User: A phenylalanine sits among the greasy side chains of a helical site on calglandulin, from the snake Oxyuranus scutellatus scutellatus. How does my 88-residue minibinder meet it?

Target: MAATLTPEQITEYKGIFEMFDEEGNGLVKTDDLESLMSLIGINPTKRDLANMAKDVDKDKKGTFNCDGFLVLMGIYHEKSKNQDEELRAAFKVFDKEHKGYIEWDTLKYVLMNAGEPLNEHEAELMMKEADKDGDGTIDYEEFVAMMTGESFKLTQ

Starting binder: SMTEEEIEEAALVYILGYYIYSKGKRLLLKLEDKDEKGEKVPEELVEELIEWFNQYEKIVKNPFLREDVKKELNELYNDIVKELKALQ

This is the structural model for those sequences.
Amino acid sequence: MAATLTPEQITEYKGIFEMFDEEGNGLVKTDDLESLMSLIGINPTKRDLANMAKDVDKDKKGTFNCDGFLVLMGIYHEKSKNQDEELRAAFKVFDKEHKGYIEWDTLKYVLMNAGEPLNEHEAELMMKEADKDGDGTIDYEEFVAMMTGESFKLTQ
Amino acid sequence: SMTEEEIEEAALVYILGYYIYSKGKRLLLKLEDKDEKGEKVPEELVEELIEWFNQYEKIVKNPFLREDVKKELNELYNDIVKELKALQ
């Protein structure tokens, strides 16, 4: 499998899996999946959790092994990476000079004048979330990082 | 064969769709938390949901919205409605 997990991530996830392997037999109860995800910092919706449980425990045995858990994490990291790449591509359409940022006035104008325009207040709220430094530019790398920091929520 | 204007519109609609999806996901998590704790939905959260539903209805009708994003938004809408009914 094309692993999207770094060696550091694999070590971390194995350690977390072992914390829930109470019997030391390489199996964790599927009912504990929510707790594993919470420890990683992922808080799935009810639907997301049900889908994850189905993916790691396809035979409905009530348990899953570490390899199945790592495959699950690899799939969700790959989805997050793909979403990040698409968002960056979309922002690059507006960064025609390849500066690595978009000026606040430029983005505000586009947001207010496109096919489903935001009003000025909505545009300012979105921009405020993106403009960490408050310097009147939006580093789209920082904006994308903010959005992808929630990527595990978006993959489900 | 898209014009530059069509490319820009598609990119903007993707950014807006992503923003609306992320906002709705956070609202759903708040609803699920209230449901689990047996708590009432706060008026502030109701107001955020009304705003979100208005944004959702506008974006899903946009012809530049990608079908995969529209599918995710529609599934999220259904999850939010289901959770609201559970909280009644």

Model: That residue is target F94, and the binder's first helix lays E8, A11 and I15 against it. Farther along, the same helix reaches target T45, K46 and D48, while the third helix meets K46 and R47. Every structure and shift in binding described here is computed, not measured.

User: How does A to D at position 11 affect the binder's recognition of the target?

Model: Predicted recognition suffers. Binder A11 nestles against target A90, V93 and F94, and aspartate loses the F94 contact. A charge is probably costly to bury in this nonpolar patch. The starting sequence remains the working design.

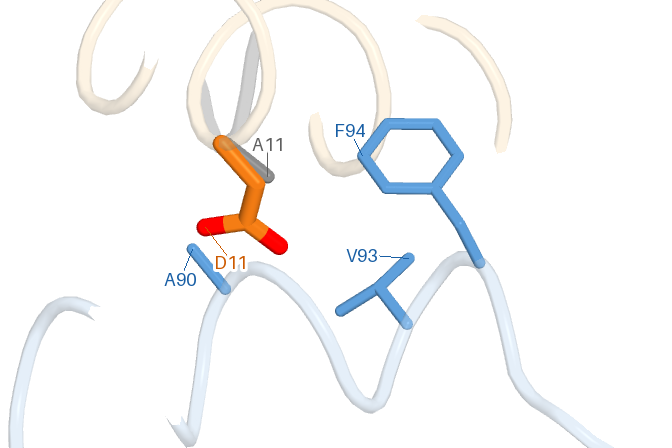
A to D at position 11, with the old side chain gray, the new one orange and target A90, V93 and F94 blue. Here and below, any dashes link polar atoms that lie close in one sampled model; some don't hold up in repeat predictions, and the text doesn't count them.

User: Is L to T at position 12 deleterious?

Model: No, it is predicted to be neutral. This first-helix leucine touches target V110, L111 and A114. The smaller threonine gives up L111, but the remaining contacts apparently suffice. The working design keeps leucine.

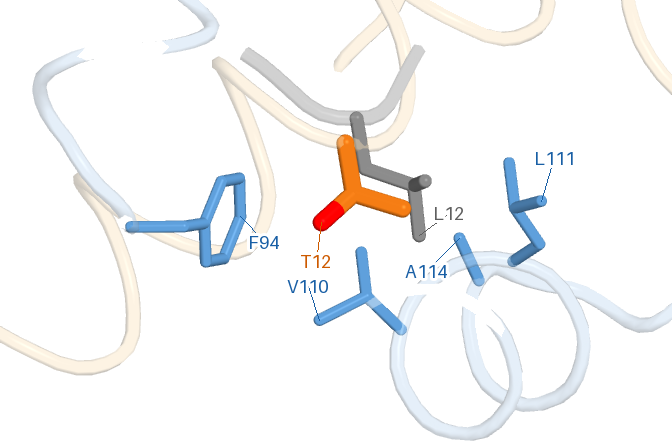
L to T at position 12, beside target F94, V110, L111 and A114.

User: Does the candidate with V to I at position 60 outperform the working design?

Model: Yes, slightly, in the prediction, and the change is kept. Neither side chain at this second-helix position makes lasting contact with the target, so the interface does not explain the gain.

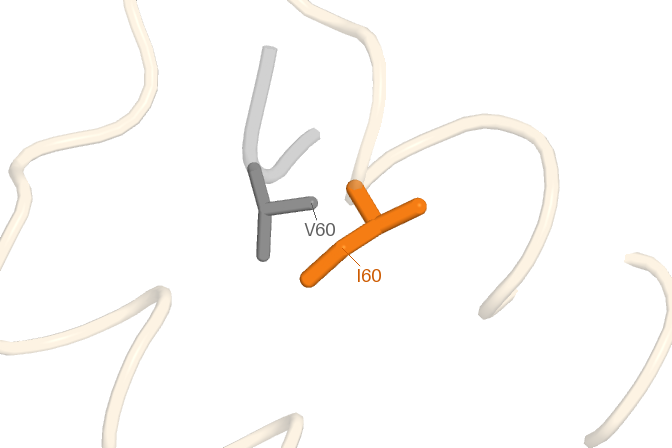
V to I at position 60, with no target residue near enough to draw.

User: Would K to Y at position 25, with D to G at position 33, make a stronger or weaker binder?

Model: Stronger, as modelled, and both first-helix changes carry forward. Binder K25 touches target T45 and forms a salt bridge with D48. Tyrosine hydrogen-bonds to D48 and the T45 backbone while resting against target T45 and F152. Position 33 has no stable target contact either way, but this pairing cannot show which change helps.

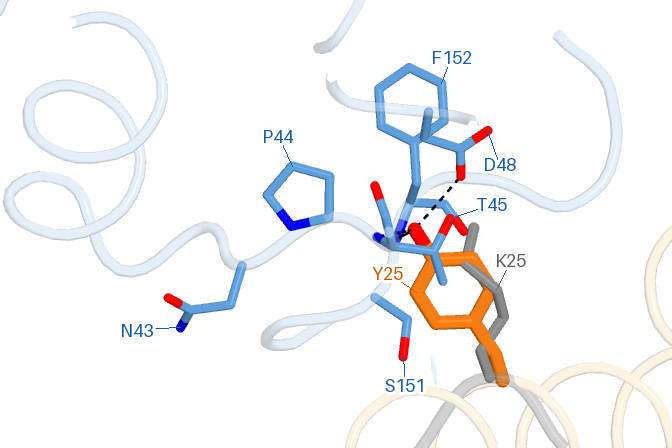
K to Y at position 25, near target T45, D48 and F152.

User: Does the candidate with L to D at position 29 lose affinity?

Model: Yes, predicted affinity falls sharply, so leucine stays. From the first helix, L29 lies against target T45, whereas aspartate only grazes target N43. Binder D79 also stops packing against target R47. A short, charged side chain probably covers this target loop poorly.

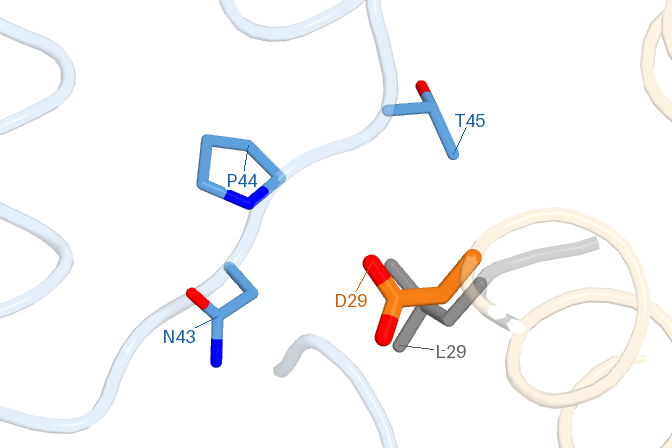
L to D at position 29, beside target N43, P44 and T45.

User: Does Y to S at position 19, with R to L at position 66, enhance binding?

Model: No, the pair reduces predicted binding and is dropped. Binder Y19, in the first helix, contacts target M126 and M147 and hydrogen-bonds to E129, while serine scarcely reaches M147. In a binder loop, leucine removes R66's salt bridge to target E86. Either loss could be responsible.

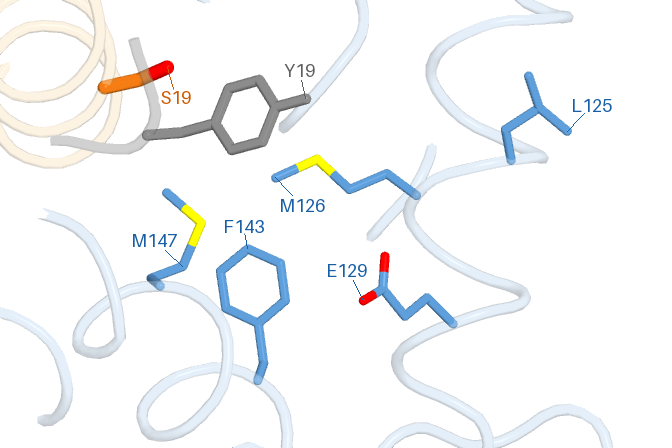
Y to S at position 19, near target M126, E129 and M147.

User: What happens to recognition with Y to T at position 19 and S to W at position 22?

Model: It is predicted to worsen, so neither is kept. Threonine retains target M147 but loses M126 and E129. One helical turn along, serine only brushes target M147 and S151, whereas tryptophan presses against both, plus Q83 and F152, and hydrogen-bonds to Q83 and the M147 backbone. These additions may not repay the loss of tyrosine, or the bulky ring may carry its own cost.

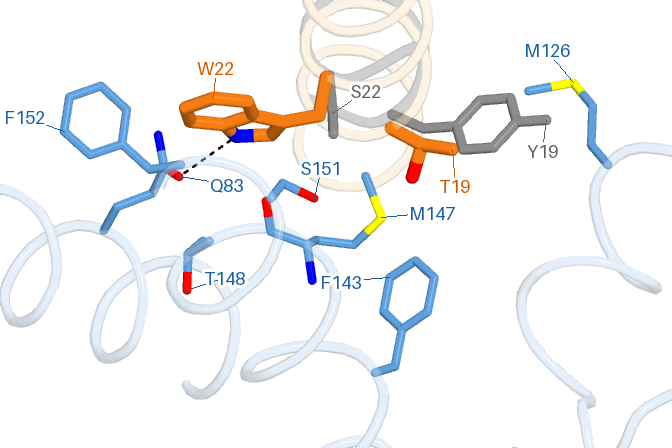
S to W at position 22 and Y to T at position 19, near target Q83, M126, M147, S151 and F152.

User: Is Y to R at position 18, with D to E at position 35, harmful to binding?

Model: No, it brings a slight predicted advantage, and both first-helix changes join the working design. Tyrosine touches target L87, M147 and L154, while arginine keeps just L87. Either acid at position 35 pairs with target K46. These contacts offer no clear reason for the gain.

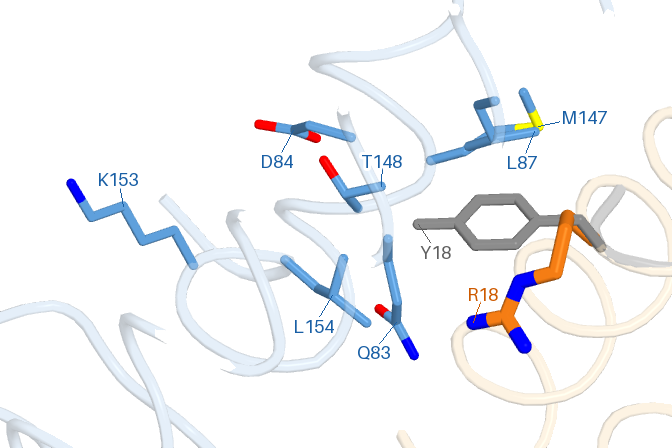
Y to R at position 18, near target L87, M147 and L154.

User: Does I to M at position 15, with L to Y at position 29, beat the working design?

Model: No, this candidate is predicted to underperform and is set aside. Binder I15 sits against target A90, F91 and F94, and methionine trades F91 for F143 and M147. At position 29, tyrosine leaves target T45 and hydrogen-bonds to N43. Aspartate also lost T45, which suggests that contact matters, though methionine may share the blame.

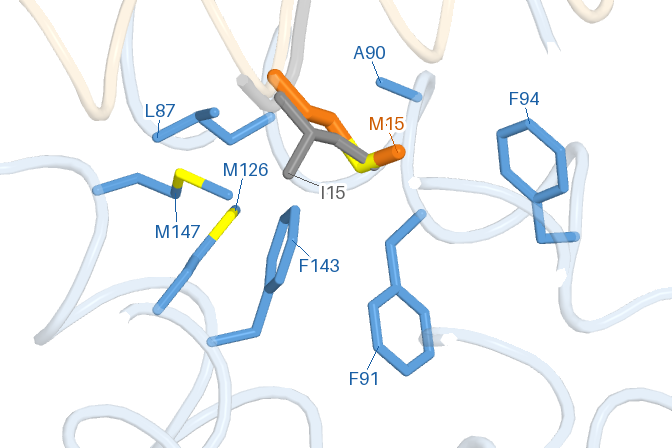
I to M at position 15, among target A90, F91, F94, F143 and M147.

User: With Y to E at position 25 and E to V at position 32, is the binder stronger or weaker?

Model: Much weaker, by prediction, so both are discarded. Glutamate at 25 hydrogen-bonds to target S151 but loses T45 and D48, perhaps repelled by the latter's charge. Binder E32 lies against target T45 and K46 and hydrogen-bonds to the K46 backbone, and valine keeps none of this. Binder L28 and L29 also leave T45, suggesting that this end of the first helix loosens.

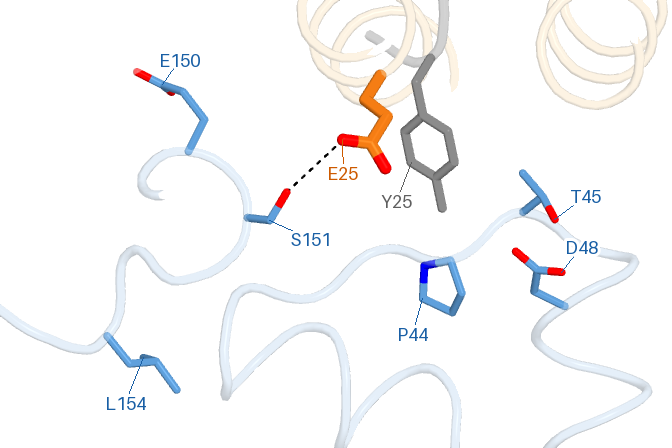
Y to E at position 25, near target T45, D48 and S151.

User: Does E to W at position 9, with R to N at position 66, cost affinity?

Model: Yes, computed affinity drops, and the working design stands. First-helix E9 touches target A114 and hydrogen-bonds to the G115 backbone, while tryptophan merely skims N113. Asparagine at 66 loses the salt bridge to target E86. Both candidates lacking that bridge fare worse, but neither isolates it.

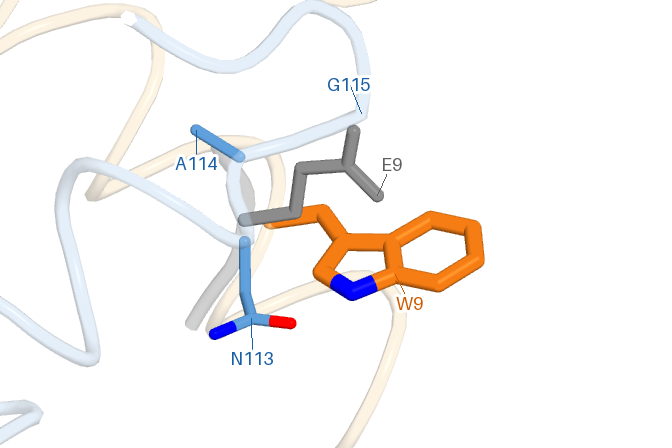
E to W at position 9, beside target N113, A114 and G115.

User: Does I to L at position 7, with K to Y at position 58, improve binding?

Model: No, predicted binding is greatly reduced, and neither is adopted. First-helix I7 rests on target V93, and second-helix K58 forms a salt bridge with target E122. Tyrosine lacks that charge, but the altered binder cannot be placed reliably on the target, so the cause remains uncertain.

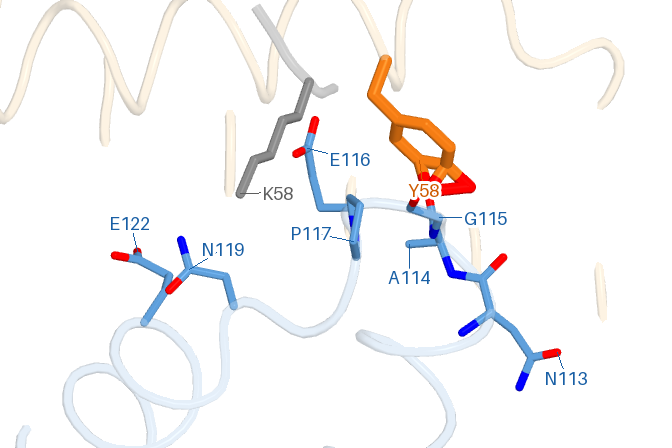
K to Y at position 58, near target E116, P117, N119 and E122.

User: How does Y to K at position 25, on its own, affect recognition?

Model: Predicted recognition looks essentially the same, and tyrosine stays. The restored lysine still touches target T45 and replaces tyrosine's hydrogen bonds with a salt bridge to D48. Either way of engaging those residues seems adequate. The earlier gain may therefore owe something to binder G33, although the binder has changed elsewhere since.

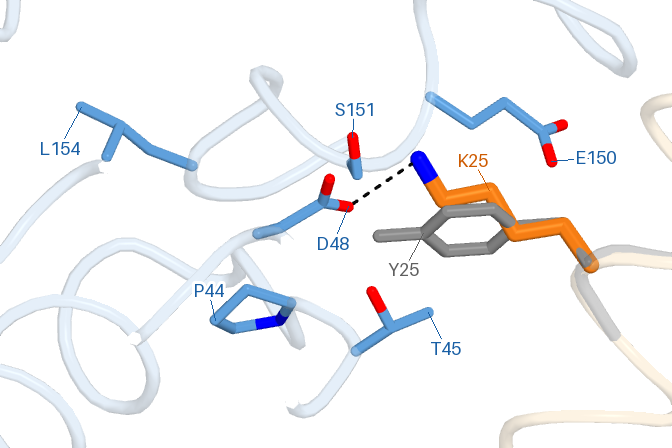
Y to K at position 25, near target T45, D48 and S151.

User: Is D to Y at position 79 deleterious?

Model: Probably, according to the prediction, so aspartate is retained. Third-helix D79 forms a salt bridge with target R47, which tyrosine touches without pairing charges. Binder E35 and E83 also lose their bridges to target K46. This basic patch seems to prefer acidic partners.

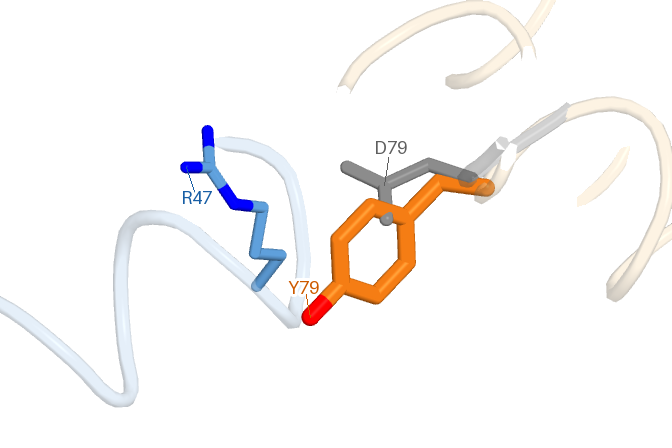
D to Y at position 79, beside target R47.

User: Which design comes out best, and what does this target want?

Model: The best carries Y to R at position 18, K to Y at position 25, D to G at position 33, D to E at position 35 and V to I at position 60. It is predicted to bind far better than the start, with a confidently modelled interface.

Final binder: SMTEEEIEEAALVYILGRYIYSKGYRLLLKLEGKEEKGEKVPEELVEELIEWFNQYEKIIKNPFLREDVKKELNELYNDIVKELKALQ

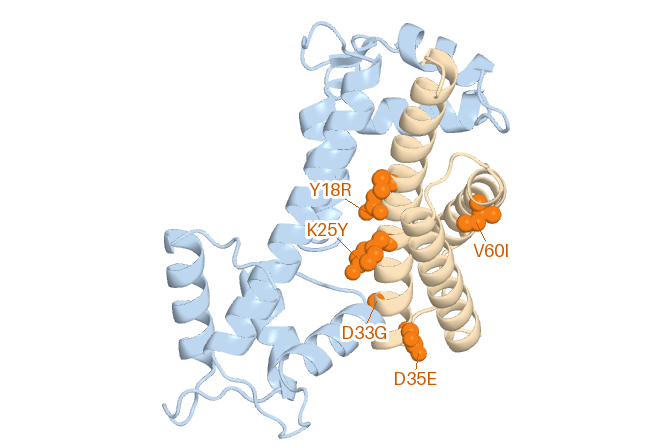
The final complex, with the target pale blue, the binder pale orange and side chains that differ from the start as orange spheres.

The predictions favor a first helix that carries most of the interface. It offers small, nonpolar A11 and hydrophobic I15 to the patch around target F94, and aromatic Y19 to target M126 and M147. At target T45 and its neighbors, they favor leucine at binder position 29, hydrogen-bonding glutamate at 32, and tyrosine or lysine at 25. Position 12 tolerates threonine.

Around this helix, they favor complementary charges: binder E35, D79 and E83 facing target K46 and R47, binder R66 facing target E86, and binder K58 facing target E122. The evidence for positions 15, 19, 32, 58 and 66 comes from paired changes and is less certain.

The predictions argue against aspartate at 11 or 29 and, more tentatively, against shrinking Y19 or leaving those target charges without partners. Extra contacts from a bulkier side chain do not by themselves mean better predicted binding.